# Fitting a nanobody to a helix on ClpS

A charged side chain is comfortable in water, and a binder that buries one must replace the hydrogen bonds it takes away. That is the problem posed by this site on ClpS, the ATP-dependent Clp protease adapter protein from Sphaerotilaceae. A helix presents aspartates among greasy side chains, next to a strand with backbone groups available for pairing.

Target sequence: MTEQTSSQIKNLLSQIAESRWQAVASAVDLTAAHQKNGQSVKTVQEAEFLMLAADPPPVYKVVLINDDFTPMEFVIFILQHFFHLNLDESTRIMLKIHHEGRGICGVYSKDVALTKVDQVSMAAKNAGHPLQCIMEAE

Starting binder, a 117-residue nanobody (VHH): EVQLVESGGGLVQPGGSLRLSCVGSGRISSILYSGWYRQAPGQEPEFLARISSEGDLTYADSVKGRFTISRDLAKSTVYLQMDYLKPEDTAVYYCNAILRRSGSSAWGQGTQVTVSS

The two are predicted to dock like this:
């Protein structure tokens, strides 16, 4: 439930880009812009506006995959230790993993997500558990 | 599937250098990122360096300027050049790869580096 600062930043950047896109669409014929992927630039000032509204950097989901062998207590430990979730949040996500086959642990920038996958993978290997951690582009 | 084997570890004096190698085999074209971590006894693994399939480099601040990651695509090998080694660099060094399709990480078995004062 609680998303970190990166999720809040992603939402703000998306709203800024959408707002700037809508301003450009209002400045040109909306019918043509709507059907043509929407970017029609008529002036140098509109081009500068669109460059400032560039898409936010991609973010990545870090996901745990259910298996029949990893103890639930270890999954809760992973969620608390590496993802800084409290016990209630960790238990909810552990149950979601168990019942739905996967659960999102957090959303991060590329290098942070890569490091989280590596850290969890190594911790599971060292503990002798087959727990799989992956990253996916959001 | 990808298999990774580290080599090049050993005993070295402070101020010395070592080059670690990580040889990949299997479906190595599936590798999206390659990296190096180290783990001293009782410590959590520490990220050191990462290279993307496109050649983008990332270093941990703790080793920037002393360690250099590189690769030889013809030999399917990733290297970690370690210079000005300190006793604090003593650890087991692991290479890893993040795979394109699954997004998961595969690991080598590790190679010991010991820097004795």
């Amino acid at each position: 439930m609680t998303e970190q600062t990166s999720s809040q930043i992603k939402n703000l950047l998306s709203q800024i880009a959408e707002s700037r896109w809508q301003a450009v669409a209002s400045a040109v014929d909306l019918t043509a812009a709507h059907q043509k992927n929407g970017q029609s630039v008529k002036t140098v000032q509109e081009a500068e506006f669109l460059m400032l509204a560039a898409d936010p950097p991609p973010v990545y989901k870090v996901v745990l995959i259910n298996d029949d062998f990893t103890p639930m207590e270890f999954v809760i430990f992973i969620l608390q230790h590496f993802f800084h979730l409290n016990l209630d949040e960790s238990t909810r996500i552990m149950l979601k993993i168990h019942h739905e086959g996967r659960g999102i642990c957090g959303v991060y920038s590329k290098d942070v997500a890569l490091t989280k996958v590596d850290q969890v993978s190594m911790a599971a290997k060292n503990a002798g558990h087959p727990l799989q951690c992956i990253m996916e582009a959001e | 599937e990808v298999q990774l084997v580290e080599s090049g570890g050993g005993l070295v004096q402070p101020g010395g250098s070592l080059r670690l190698s990580c040889v990949g085999s299997g479906r190595i074209s599936s590798i999206l990122y390659s990296g190096w971590y180290r783990q001293a006894p009782g410590q959590e693994p520490e990220f050191l360096a990462r290279i993307s399939s496109e050649g983008d480099l990332t270093y941990a601040d703790s080793v920037k300027g002393r360690f250099t990651i590189s690769r030889d695509l013809a030999k399917s090998t990733v290297y970690l050049q370690m210079d000005y080694l300190k006793p604090e660099d003593t650890a087991v060094y692991y290479c890893n790869a993040i795979l394109r399709r699954s997004g998961s990480s595969a690991w080598g078995q590790g190679t010991q580096v010991t820097v004795s004062s």

Every structure and outcome here is a computer prediction, and none has been measured. Numbering runs sequentially along each chain, without an antibody numbering scheme. Mutations are always in the binder, and each design is built on and compared with the incumbent, the best design so far.

## 1. S102R+S104T

In CDR3, S102 grazes target I134, while S104 brushes target V117, Q132, C133 and I134. Does S102R+S104T help or hurt binding?

Result: It is predicted to hurt.

The variant has no reliable docked arrangement, so there are no contacts to explain the loss.

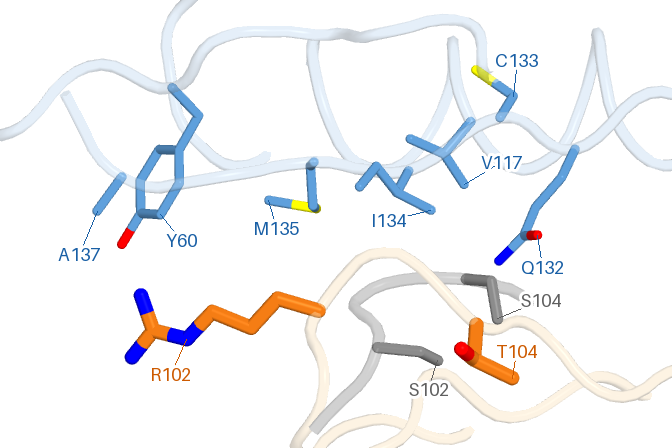
S102R+S104T overlaid on the earlier pose near target Q132, I134 and M135, with old side chains gray, new ones orange and target residues blue. Each close-up shows one of several predicted models, with close polar atoms joined by dashes; the text goes by what most predictions agree on, which may be fewer bonds.

## 2. Y33G+S105N

Y33 in CDR1 rests against target L114. S105 in CDR3 sits against target D118 and hydrogen-bonds to it. Does Y33G+S105N gain or lose affinity?

Result: It loses a great deal of predicted affinity.

No dependable pose emerges. Glycine removes the ring covering the leucine, and asparagine may be too long for the serine's place. Either could be responsible.

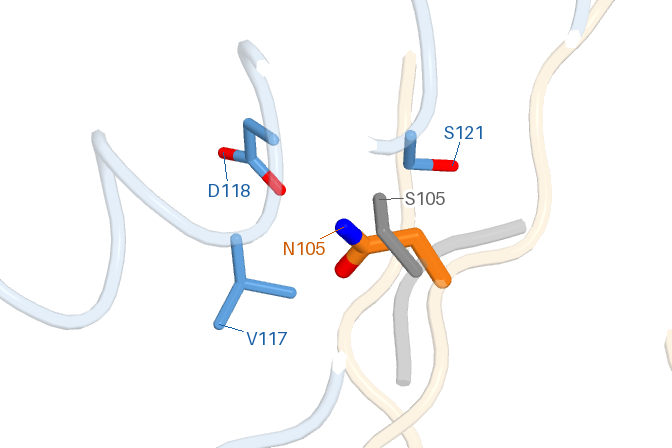
S105N overlaid on the earlier pose beside target V117, D118 and S121.

## 3. L32N+T58S+S102R

L32 in CDR1 makes no lasting contact, T58 in CDR2 skims target D111, and S102 grazes target I134. How does L32N+T58S+S102R affect complex formation?

Result: It is predicted to leave complex formation essentially unaffected.

N32 stays out of contact and S58 still only skims D111. Binder R102 leans on target I134, but G103 loses its backbone hydrogen bond to target M135. Gain and loss may cancel.

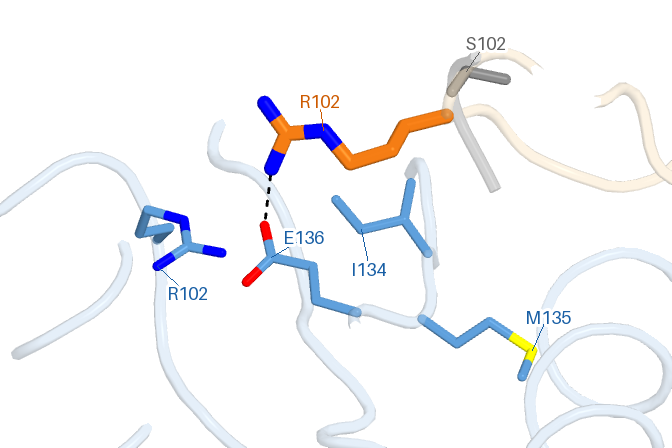
S102R beside target I134, M135, E136 and the target's own R102.

## 4. Y33N+N96D+G103K

Y33 covers target L114. In CDR3, N96 hydrogen-bonds to target D118, and G103 pairs its backbone with target M135. Is Y33N+N96D+G103K a help or a hindrance?

Result: It is predicted to hurt badly.

The binder cannot be placed with confidence. An acid at 96 would plausibly repel D118, though the lost ring and the bulky lysine are also suspects.

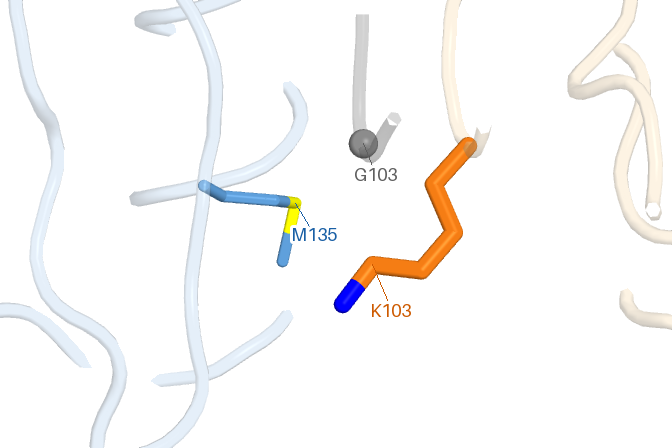
G103K overlaid on the earlier pose near target M135.

## 5. R50V+G103Y

R50 in CDR2 forms salt bridges with target D111 and D118, hydrogen-bonds to T115 and lies against L114. G103 bonds to the backbone of target M135. Does affinity rise or fall with R50V+G103Y?

Result: Predicted affinity falls steeply.

The pose is unresolved. Valine cannot balance the aspartates' charge, a likely cost, and tyrosine may crowd the strand.

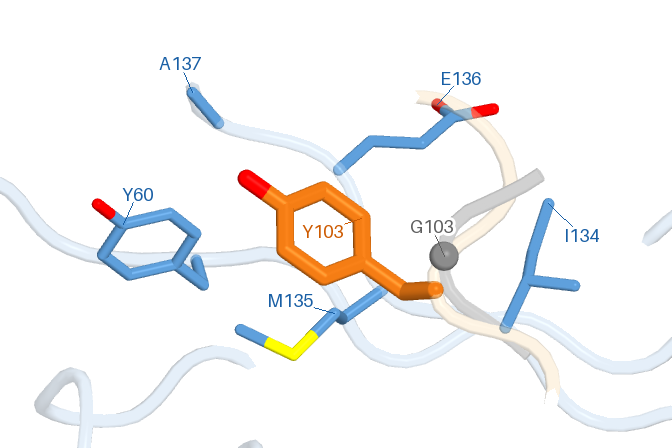
G103Y overlaid on the earlier pose near target Y60, I134 and M135.

## 6. T58K+S104A+S105D

T58 skims target D111, S104 brushes target V117 and the stretch around C133, and S105 bonds to target D118. What does T58K+S104A+S105D do to complex formation?

Result: Complex formation is predicted to be strongly disfavoured.

No trustworthy complex appears. Lysine near D111 looks complementary, but D105 would swap a hydrogen-bond donor for a negative charge beside D118, which may outweigh any benefit.

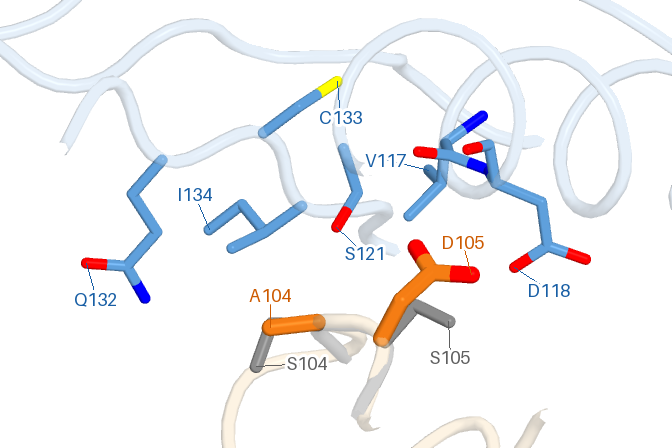
S105D and S104A overlaid on the earlier pose near target D118, S121 and Q132.

## 7. T58S+R101T+S104T

T58 and S104 touch the target only lightly, around D111 and Q132 respectively. R101 in CDR3 has no steady partner. Does T58S+R101T+S104T hurt or help?

Result: It is predicted to help, and becomes the incumbent.

S58 now hydrogen-bonds to target D111 and T104 settles against target Q132. T101 remains free, and the G103 bond to target M135 disappears. The new contacts may explain the gain, but context seems to matter: the same serine made no such bond in design 3, and the same threonine was part of design 1.

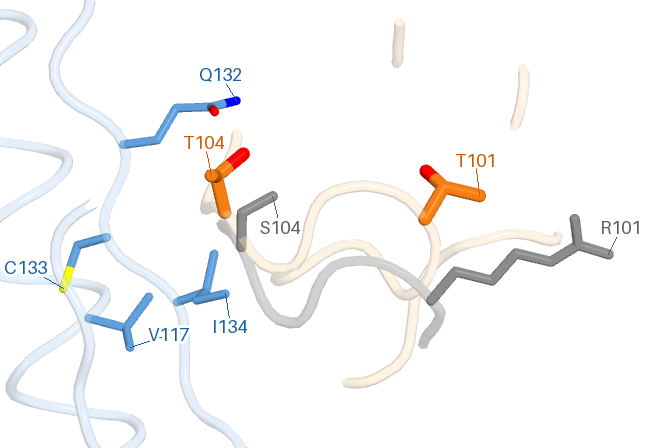
S104T and R101T, with target V117, Q132, C133 and I134.

## 8. Y33W+S58G

Y33 rests on target L114, and S58 has its new bond to target D111. Is affinity gained or lost with Y33W+S58G?

Result: Much of the predicted affinity is lost.

The variant finds no convincing pose. Glycine gives up the hydroxyl, and tryptophan, although aromatic, may not fit where tyrosine does.

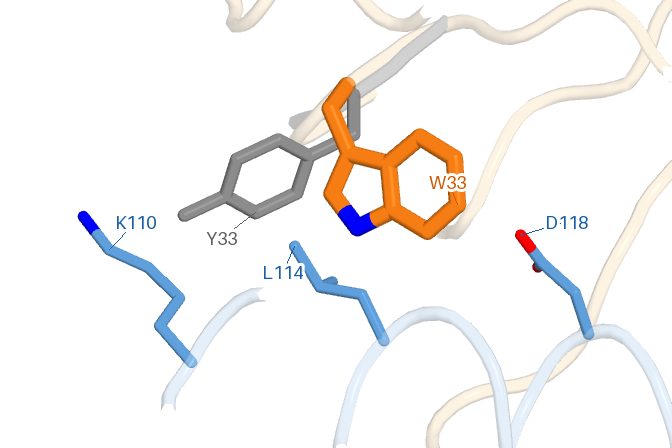
Y33W overlaid on the earlier pose beside target K110, L114 and D118.

## 9. E54D+G55D+R100E

E54 and G55 in CDR2 and R100 in CDR3 all lack steady target contacts. How does complex formation respond to E54D+G55D+R100E?

Result: Complex formation is predicted to be favoured, and this design becomes the incumbent.

The new residues make no steady contacts either, and I98 in CDR3 eases away from target L114 and D118. The contacts do not explain the gain. Loop shape or the more negative overall charge might contribute.

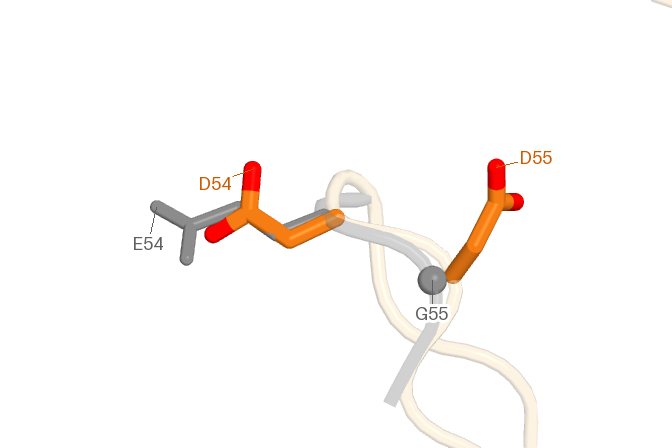
E54D and G55D, with no target residue close enough to draw.

## 10. N96I+I98V+G103S

N96 bonds to target D118. I98 now just brushes target L114, V117 and D118, while G103 grazes target V117, C133 and I134. Will N96I+I98V+G103S help or hurt?

Result: It is predicted to hurt severely.

The docking is too uncertain to read. Isoleucine cannot donate a side-chain hydrogen bond to D118, one plausible cause among these changes.

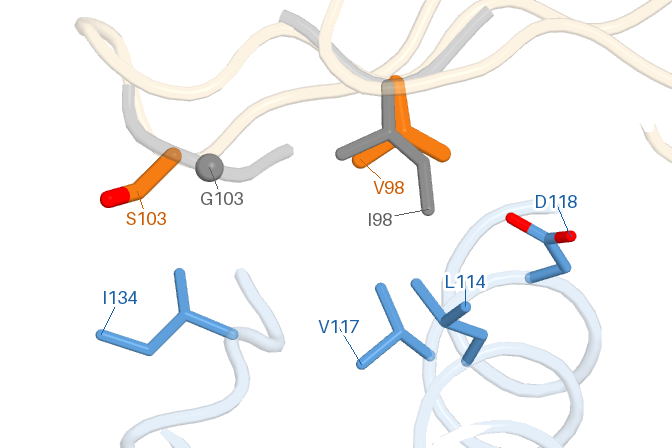
G103S and I98V overlaid on the earlier pose near target L114, V117, D118 and I134.

## 11. R50I+N96R+T104S

R50 bridges target D111 and D118, N96 also bonds to D118, and T104 lies against target Q132. Does R50I+N96R+T104S gain or lose affinity?

Result: It suffers a large loss in predicted affinity.

No credible pose remains. An arginine at 96 does not rescue this combination, which suggests that the placement of the positive charge matters.

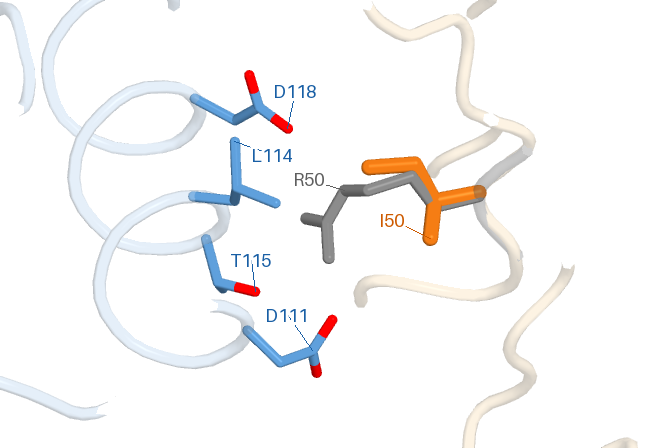
R50I overlaid on the earlier pose beside target D111, L114, T115 and D118.

## 12. Y33R+I98L+S105V

Y33 covers target L114 and I98 brushes the helix. S105 bonds to target D118 and also makes a backbone hydrogen bond with target S121. What is the effect of Y33R+I98L+S105V on complex formation?

Result: Complex formation is predicted to be disfavoured.

R33 keeps the L114 contact and adds a salt bridge to D118. However, V105 loses the serine's bonds, L98 has no steady contact, and T104 leaves target Q132. The extra bridge apparently cannot repay those losses.

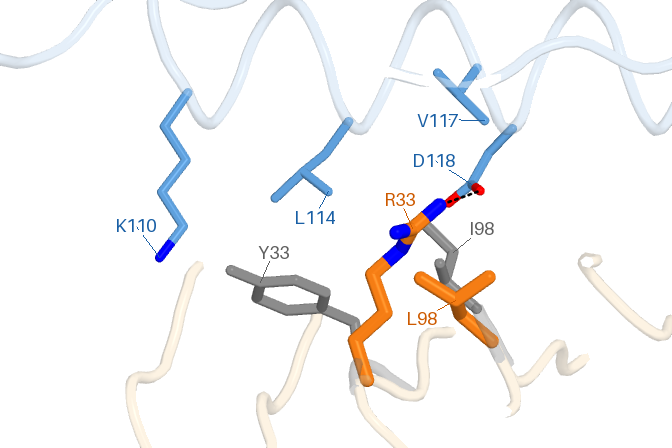
Y33R and I98L beside target K110, L114, V117 and D118.

## 13. I98V+G103D+S105D

I98 and G103 both graze target V117 and its surroundings, while S105 bonds with target D118 and S121. Does binding benefit or suffer from I98V+G103D+S105D?

Result: It is predicted to suffer greatly.

As in design 6, a variant carrying D105 has no reliable pose. Repulsion from D118 would fit both cases, though neither isolates it.

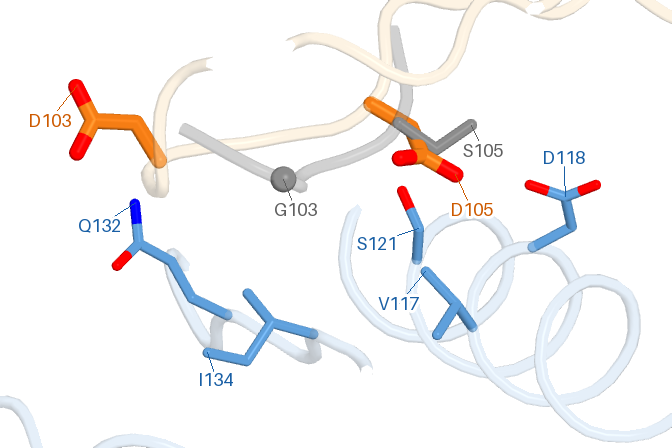
G103D and S105D overlaid on the earlier pose near target D118, S121 and I134.

## 14. S29R+S105T

S29 in CDR1 has no lasting contact, and S105 bonds with target D118 and S121. Which way does affinity move with S29R+S105T?

Result: Predicted affinity drops sharply.

R29 stays clear of the target. T105 presses against S121 but makes neither of the serine's bonds. Threonine retains a hydroxyl, so its extra methyl group may prevent the right alignment.

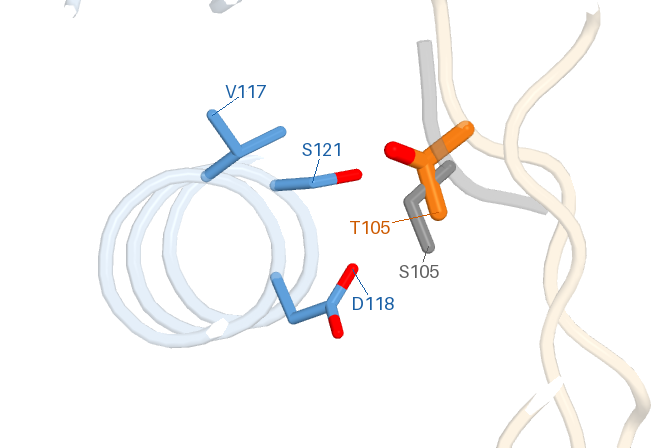
S105T beside target V117, D118 and S121.

## 15. Y33D+S58G+N96A

Y33 rests on target L114, while S58 and N96 bond to target D111 and D118 respectively. How does the complex fare with Y33D+S58G+N96A?

Result: Its formation is predicted to be heavily disfavoured.

The binder's position is undetermined. Removing donors to both aspartates while introducing another acid nearby probably leaves this surface poorly matched.

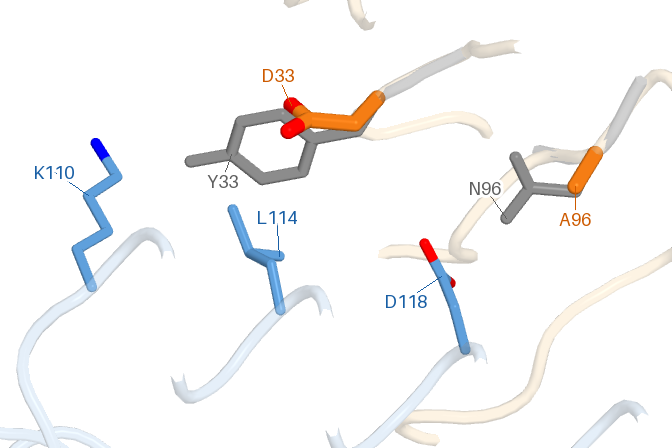
Y33D and N96A overlaid on the earlier pose near target K110, L114 and D118.

## 16. S29R+S102R

S29 has no steady partner, and S102 grazes target I134. Does S29R+S102R help or hurt?

Result: It is predicted to help, and takes over as the incumbent.

R29 remains out of contact. Binder R102 pairs its backbone with target M135, and I98 returns to target L114 and D118. T104 loses its packing against target Q132, and S105 its backbone bond with target S121.

The loop seems to reseat itself, something S102R may promote only in the right background, given designs 1 and 3. Since S29R is tolerated here, S105T is the likelier cause of the loss in design 14.

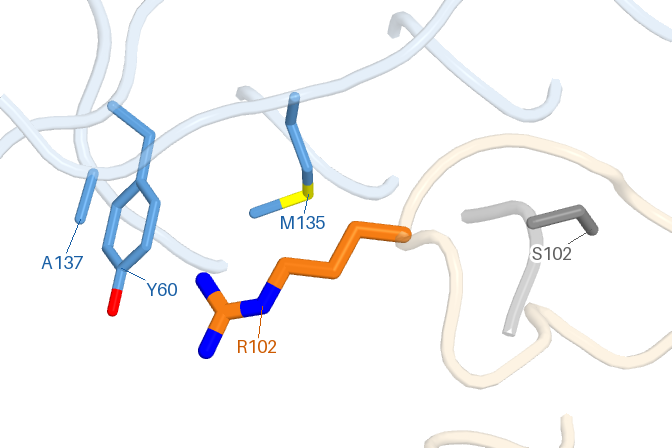
S102R near target Y60, M135 and A137, with the old binder overlaid on the new pose.

## 17. D56G+I98L+L99I

D56 in CDR2 and L99 in CDR3 make no steady contacts, while I98 nestles against target L114 and D118. Does D56G+I98L+L99I gain or lose affinity?

Result: It loses predicted affinity.

G56 and I99 stay out of contact, and L98 merely brushes target L114 and V117. Leucine branches farther from the backbone than isoleucine and may fill this spot less well.

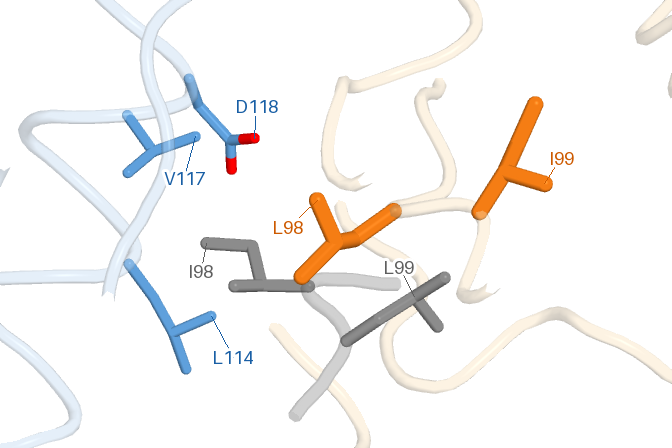
I98L and L99I, with target L114, V117 and D118.

## 18. L32N+I98L

L32 has no lasting contact, and I98 sits against target L114 and D118. What happens to complex formation with L32N+I98L?

Result: It is predicted to be strongly disfavoured.

L98 again only skims target L114 and V117, although T104 regains its packing against target Q132. The repeated loosening points toward I98L. N32 makes no steady contact, and the contacts do not explain why this loss exceeds that of design 17.

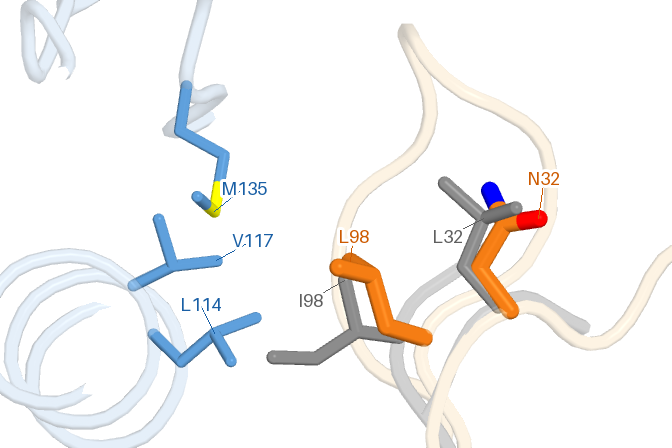
I98L and L32N, with target L114, V117 and M135 and the old binder overlaid on the new pose.

## What this target wants

The best design overall is design 16. It has a confidently modelled interface and is predicted to bind far better than the start, carrying S29R+E54D+G55D+T58S+R100E+R101T+S102R+S104T from designs 7, 9 and 16.

Final sequence: EVQLVESGGGLVQPGGSLRLSCVGSGRIRSILYSGWYRQAPGQEPEFLARISSDDDLSYADSVKGRFTISRDLAKSTVYLQMDYLKPEDTAVYYCNAILETRGTSAWGQGTQVTVSS

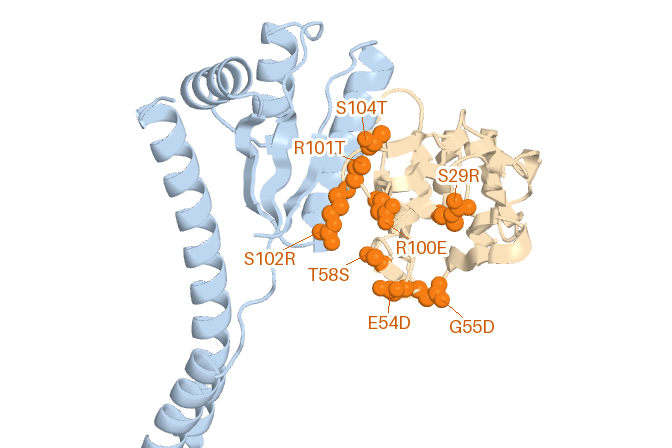
The final complex, with the target pale blue, the binder pale orange and side chains that differ from the start shown as orange spheres.

The predictions favour a binder that surrounds the target's aspartates with well-placed donors. Binder R50 bridges target D111 and D118, S58 bonds to D111, and Y37, N96 and S105 bond to D118. Position 105 seems to need serine's small hydroxyl side chain, since every design replacing it fares worse.

The greasy surface calls for close-fitting cover, with binder Y33 and I98 against target L114. Framework residues P45, Y94 and W107 meet target M122, W107 also reaches target S121 and K125, and E44 bonds to target H81. These framework contacts persist but were never tested by mutation.

The gains come from changes at the rim and beyond it. In the final model, binder R102 pairs its backbone with target M135 and T104 hydrogen-bonds to target Q132. Every design with a mutation at neighbouring G103 fares far worse, so glycine is the safer choice there.

The predictions argue against acids facing D118, removing R50 or the donor at 96, and assuming that a similar side chain will do at 33, 98 or 105. Because mutations always came in groups, these preferences for single positions remain inferences.